The target is a bacterial DUF4440 domain-containing protein.

Target sequence: MENLSLLATLSELECELHQPECRKDRERLAQLLAPDFKEFGRSGASYTRDHELMSLPSDPEPPQIHAQDFVVKPLSDSIALLTYRSAYVNSSGELFRHTNRSSIWRLESSGWRMVFHQGTPTDPFDQSAV

Starting minibinder sequence: MLSEERKRRIRAELMKFLARAKRGDADAAELKAYYDRLGAEGLAENPAMRAFVARFDARNGNLSPDEFYDALDDIIAYYYQ

Predicted complex (target, then binder):
Amino acid sequence: MENLSLLATLSELECELHQPECRKDRERLAQLLAPDFKEFGRSGASYTRDHELMSLPSDPEPPQIHAQDFVVKPLSDSIALLTYRSAYVNSSGELFRHTNRSSIWRLESSGWRMVFHQGTPTDPFDQSAV
Amino acid sequence: MLSEERKRRIRAELMKFLARAKRGDADAAELKAYYDRLGAEGLAENPAMRAFVARFDARNGNLSPDEFYDALDDIIAYYYQ
Repeated sequence: MENLSLLATLSELECELHQPECRKDRERLAQLLAPDFKEFGRSGASYTRDHELMSLPSDPEPPQIHAQDFVVKPLSDSIALLTYRSAYVNSSGELFRHTNRSSIWRLESSGWRMVFHQGTPTDPFDQSAV
Repeated sequence: MLSEERKRRIRAELMKFLARAKRGDADAAELKAYYDRLGAEGLAENPAMRAFVARFDARNGNLSPDEFYDALDDIIAYYYQ
């Protein structure tokens, strides 16, 4: 029962981070990313919170992101692993940049914040309803 | 090193390439041509740019859209460090 509520909460926060209005909002990004946030991108390059706060709002045309197959695994009362699959949507509506994604979320006094994210390239998968 | 004005100009041009890549309309040959025109003036110091050029040349320009997008992400990231 708690896992379904946690899944809904964290998947909604993860999807908020995909949205253009969030990505252009430096203050909201700072609320959702922990000060010690780190990301490994699809190439293996690493990025920090400060990098994301500078680069995401600077993008005049954020990508359209499709995400599916969210799974949550509580690791403690205040730490959860969220995994899912994502892809970008091109101008023809076709998926590309298929990625297995993992995020670690930590519950702080101000709410849940992402402390880690990793994307790993993967083969195309069948698109499901969002 | 590069002036802040030149860095901003380079970032603006690279963001145009990124916008097209996000739509699936990416063309690695155009980025290679941009590099060739500028040479060492602002792109050659970027190790991700050098890696892209080496890969482009070794493969006679045969990069998938995903490979180009990933390279472009790393190239742009250099200018936000």

All structures and binding effects described here are computed predictions, not measurements.

What does the binder mutation Y80T do?

Result: It is predicted to be deleterious. Tyr80, on binder helix 4, lies against the target's helical residues His51, Met54, Ser55 and Ser58. With threonine, the binder cannot be placed reliably, perhaps because so short a side chain cannot span that patch.

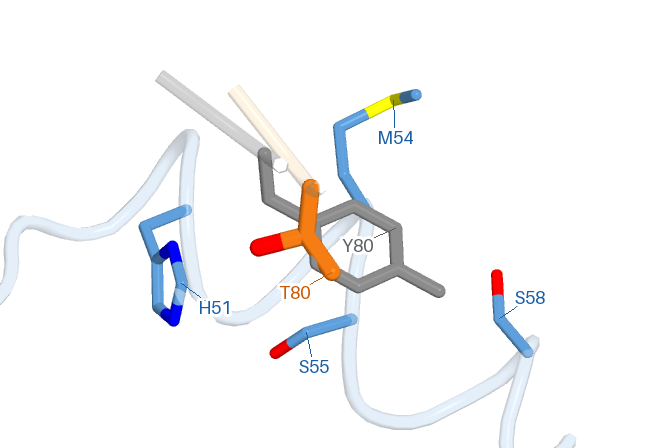
Y80T laid onto the earlier design's pose, with the old side chain gray, the new one orange, and target His51, Met54, Ser55 and Ser58 blue. The close-ups each come from a single predicted structure, whose polar contacts are dashed; the text counts only contacts that most of the models share.

How does leucine fare there, in Y80L?

Result: The variant is a poorer predicted binder. Its binding arrangement is also uncertain, and the loss suggests that hydrophobicity alone does not replace tyrosine's broad ring.

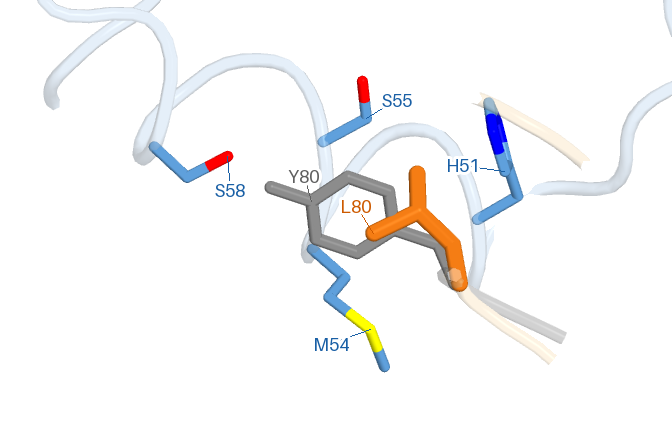
Y80L with target His51, Met54, Ser55 and Ser58.

What comes of the charge-preserving pair K22R/D73E?

Result: A predicted gain, and this becomes the working design. On binder helix 1, Arg22 keeps lysine's salt bridge to target Asp59 and hydrogen bond to the Glu61 backbone, while its packing shifts from Glu61 and Pro63 to Pro62 and Pro63. On helix 4, Glu73 retains the salt bridge to target Arg97. Binder Ala19 now meets target Glu61, and binder Tyr80 hydrogen-bonds to target Ser58. Neither mutation can be credited alone.

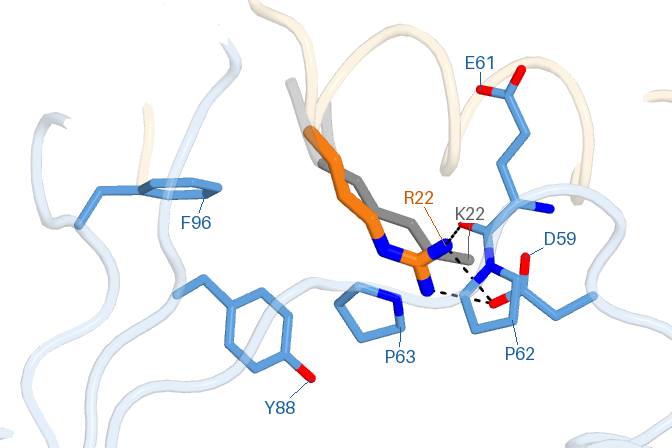
K22R with target Asp59, Glu61, Pro62 and Pro63.

What happens with M15Y, on helix 1?

Result: This is a much better predicted binder, so Tyr15 joins the working design. Methionine touches only target Asp59, whereas tyrosine covers Ser58, Asp59 and Pro60. Aromatic rings stack well against proline, which may explain the gain.

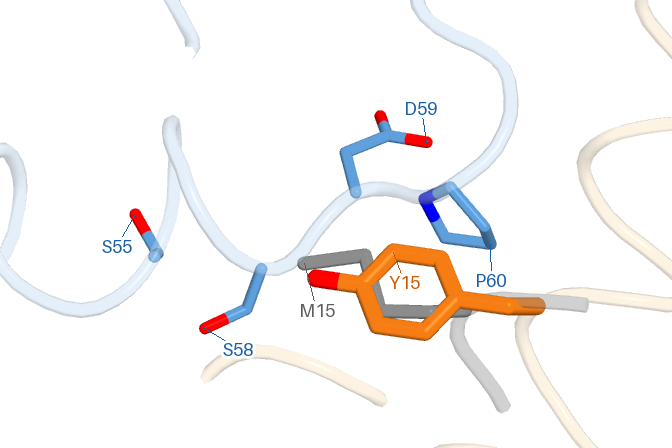
M15Y with target Ser58, Asp59 and Pro60.

And a tyrosine one turn along, A19Y?

Result: A predicted loss. Like alanine, Tyr19 rests against target Glu61, and it adds a hydrogen bond there. However, binder Arg23 loses its salt bridge to that glutamate, and binder Tyr15 leaves target Ser58. The bulk seems to cost its neighbours more than it contributes.

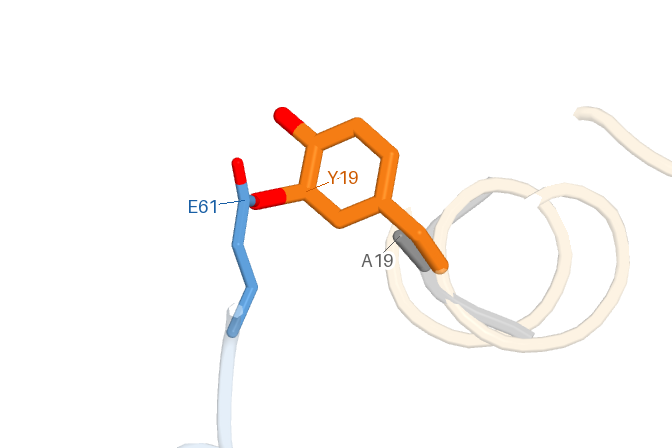
A19Y beside target Glu61.

How does G24H, in a binder loop, play out?

Result: It is predicted to be strongly deleterious. Gly24 grazes target Asn90, while His24 brushes target Gly44 and Ala45 with the binder docked differently. The loop may depend on glycine's small size or backbone freedom.

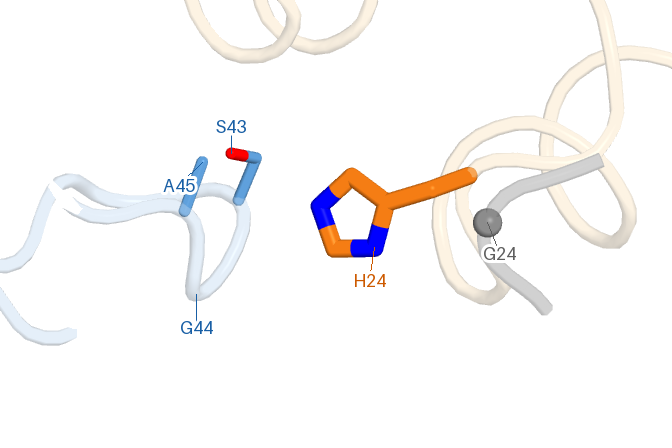
G24H near target Gly44 and Ala45, with the old binder laid onto the new pose.

What is the effect of A21F, on helix 1?

Result: Predicted binding is poorer. Alanine hardly reaches target Phe96; phenylalanine settles against it, and binder Arg22 gains a backbone hydrogen bond with target Ser91. These added contacts do not explain the loss.

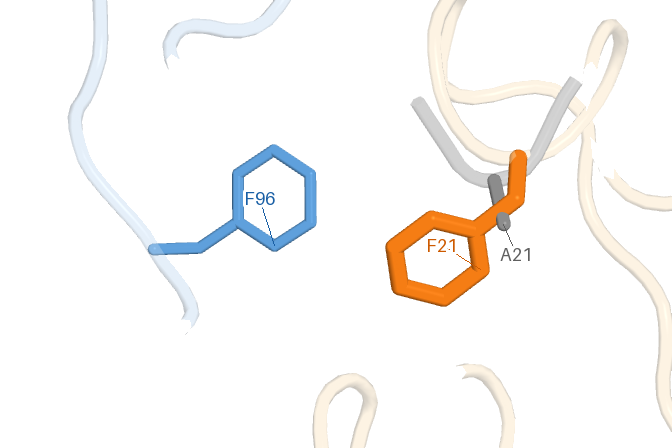
A21F beside target Phe96.

Where does Y80S leave the design?

Result: With a large predicted loss. Of the four target residues under the tyrosine, serine reaches only Ser55. A hydroxyl without the ring appears insufficient.

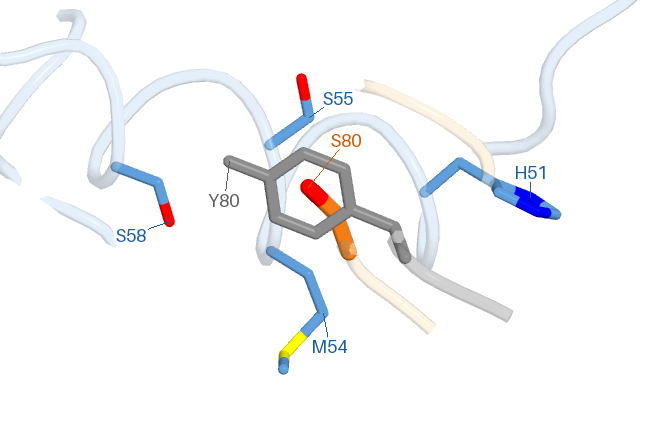
Y80S with target His51, Met54, Ser55 and Ser58.

What if position 15 is acidic, as in Y15E?

Result: The variant is a far poorer predicted binder. Glutamate still touches target Pro60 but gives up the packing against Ser58 and Asp59. It also puts a negative charge near Asp59, where repulsion is likely.

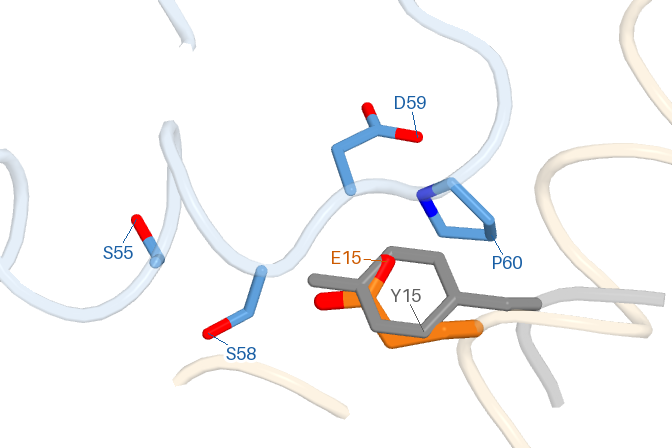
Y15E with target Ser58, Asp59 and Pro60.

What if it is aliphatic, as in Y15L?

Result: The mutation is predicted to be deleterious. Leucine likewise keeps only target Pro60 from tyrosine's three partners. Its penalty is smaller than glutamate's, consistent with lost coverage but no charge repulsion.

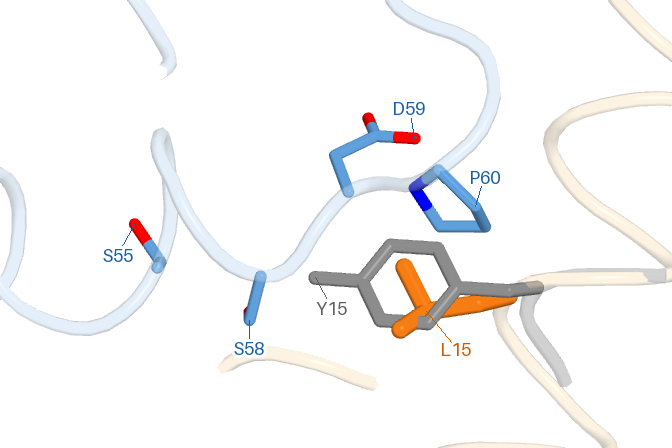
Y15L with target Ser58, Asp59 and Pro60.

How does the combination Y15E/R22K behave?

Result: It brings a large predicted loss. Binder Tyr15 and Arg22 both hold the target loop around Asp59, and changing them together leaves no dependable model of the complex. Y15E is already very costly alone, so the part played by R22K is unclear.

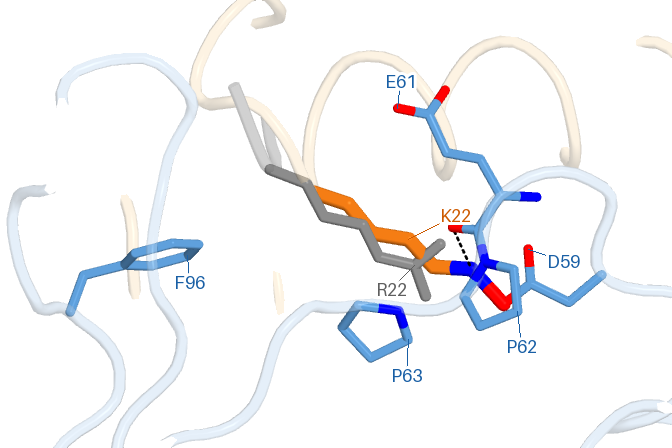
R22K with target Asp59, Glu61, Pro62 and Pro63.

What does a polar side chain do in A21Q?

Result: It makes a poorer predicted binder. The binder sits differently, trading alanine's faint contact with target Phe96 for an equally faint one with Ser43. Since both larger residues lose, position 21 may favor a small one.

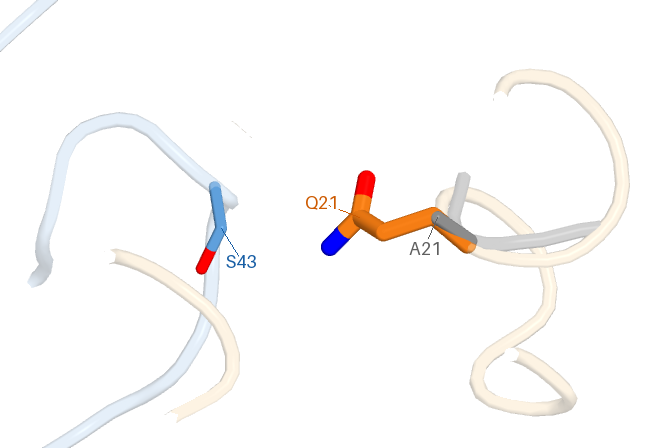
A21Q near target Ser43, with the old binder laid onto the new pose.

How does Y80Q compare with the working design?

Result: It is predicted to be strongly deleterious. Glutamine retains target His51 but loses Met54, Ser55 and Ser58. All four replacements suggest that this helical surface suits a broad aromatic side chain.

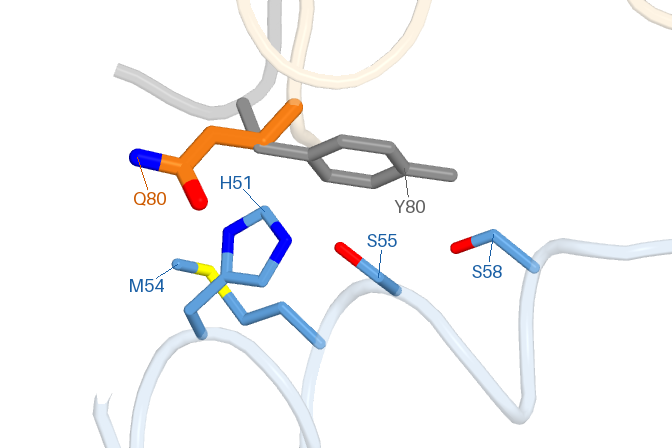
Y80Q with target His51, Met54, Ser55 and Ser58.

What follows from D70Q, on helix 4?

Result: A large predicted loss. Binder Asp70 forms salt bridges with both Arg42 and Arg97 of the target. The variant has no trustworthy docked position, but the missing charge is a plausible cause, since neutral glutamine cannot form either bridge.

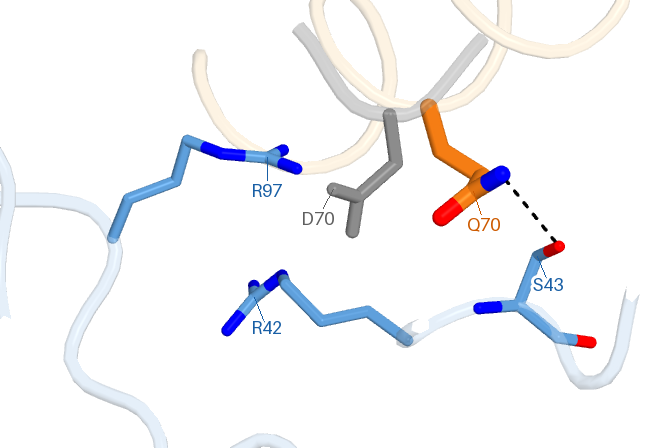
D70Q with target Arg42, Ser43 and Arg97.

What about A77T, on the same helix?

Result: Predicted binding is far poorer. Threonine keeps alanine's contact with target Tyr47 and also reaches His51. Binder Gln81 gains packing and a hydrogen bond with that histidine, and binder Glu73 hydrogen-bonds to target Tyr88, but binder Tyr80 loses its contact with target His51. The branched side chain may crowd Tyr80, although the contacts do not clearly account for so large a loss.

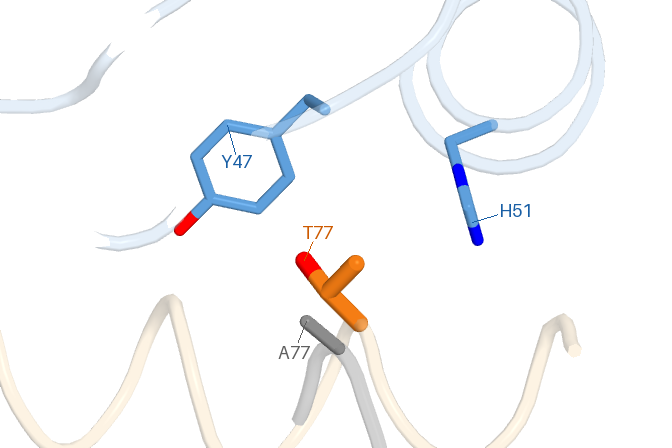
A77T with target Tyr47 and His51.

How does the design respond to Y69V, also on helix 4?

Result: The mutation is predicted to be beneficial and enters the working design. Valine touches the same target residues as tyrosine: Tyr88, Phe96 and Arg97. Around it, binder Arg22 trades target Pro62 for Tyr88, binder Glu73 hydrogen-bonds to that same tyrosine, and binder Arg23 picks up a backbone-to-backbone hydrogen bond with target Ser91. The smaller side chain may give its neighbours room to settle.

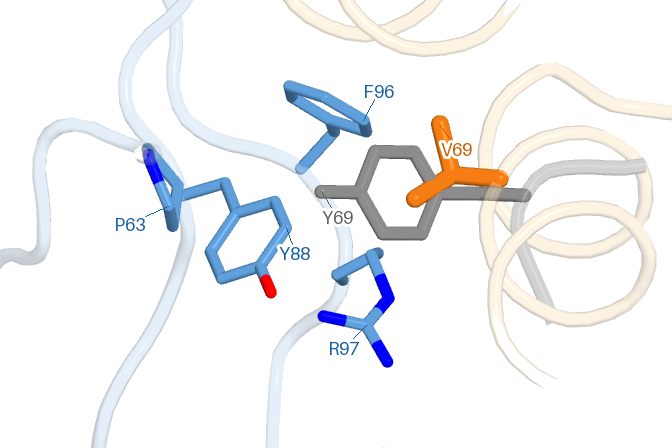
Y69V with target Tyr88, Phe96 and Arg97.

What does reversing a charge with E73R do?

Result: It gives a far poorer predicted binder. Binder Glu73 pairs with target Arg97 and hydrogen-bonds to target Tyr88, while the arginine variant has no reliably modelled complex. Replacing a salt bridge with two facing positive charges is the likely problem.

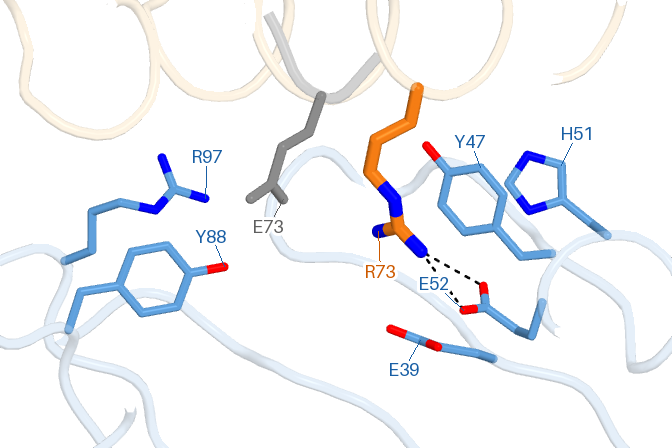
E73R with target residues including Tyr47, Tyr88 and Arg97.

The best design overall carries M15Y/K22R/Y69V/D73E. It is a far better predicted binder than the starting sequence, and its interface is modelled with confidence.

Final sequence: MLSEERKRRIRAELYKFLARARRGDADAAELKAYYDRLGAEGLAENPAMRAFVARFDARNGNLSPDEFVDALEDIIAYYYQ

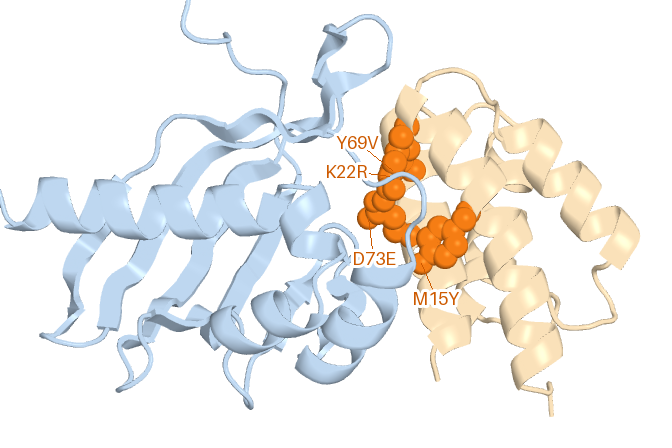
The final complex, with the target pale blue, the binder pale orange, and the side chains of M15Y/K22R/Y69V/D73E as orange spheres.

Against this target, the predictions favor two binder helices, each with an aromatic anchor. On helix 1, Tyr15 covers target Ser58 through Pro60, while Arg22 and Arg23 supply positive partners for target Asp59 and Glu61. On helix 4, Tyr80 spans the target helix from His51 to Ser58. The binder's acidic Asp66, Asp70 and Glu73 engage the target's Arg42 and Arg97, and binder Asp74 hydrogen-bonds to target Ser43 and Tyr47. At binder position 69, compact valine is preferred to tyrosine against target Tyr88 and Phe96.

The predictions also favor keeping binder Ala19, Ala21, Gly24 and Ala77 small, since larger residues lose even when they add contacts. They argue against non-aromatic replacements at binder positions 15 and 80, a negative charge beside target Asp59, and neutralizing binder Asp70 or reversing the charge of Glu73.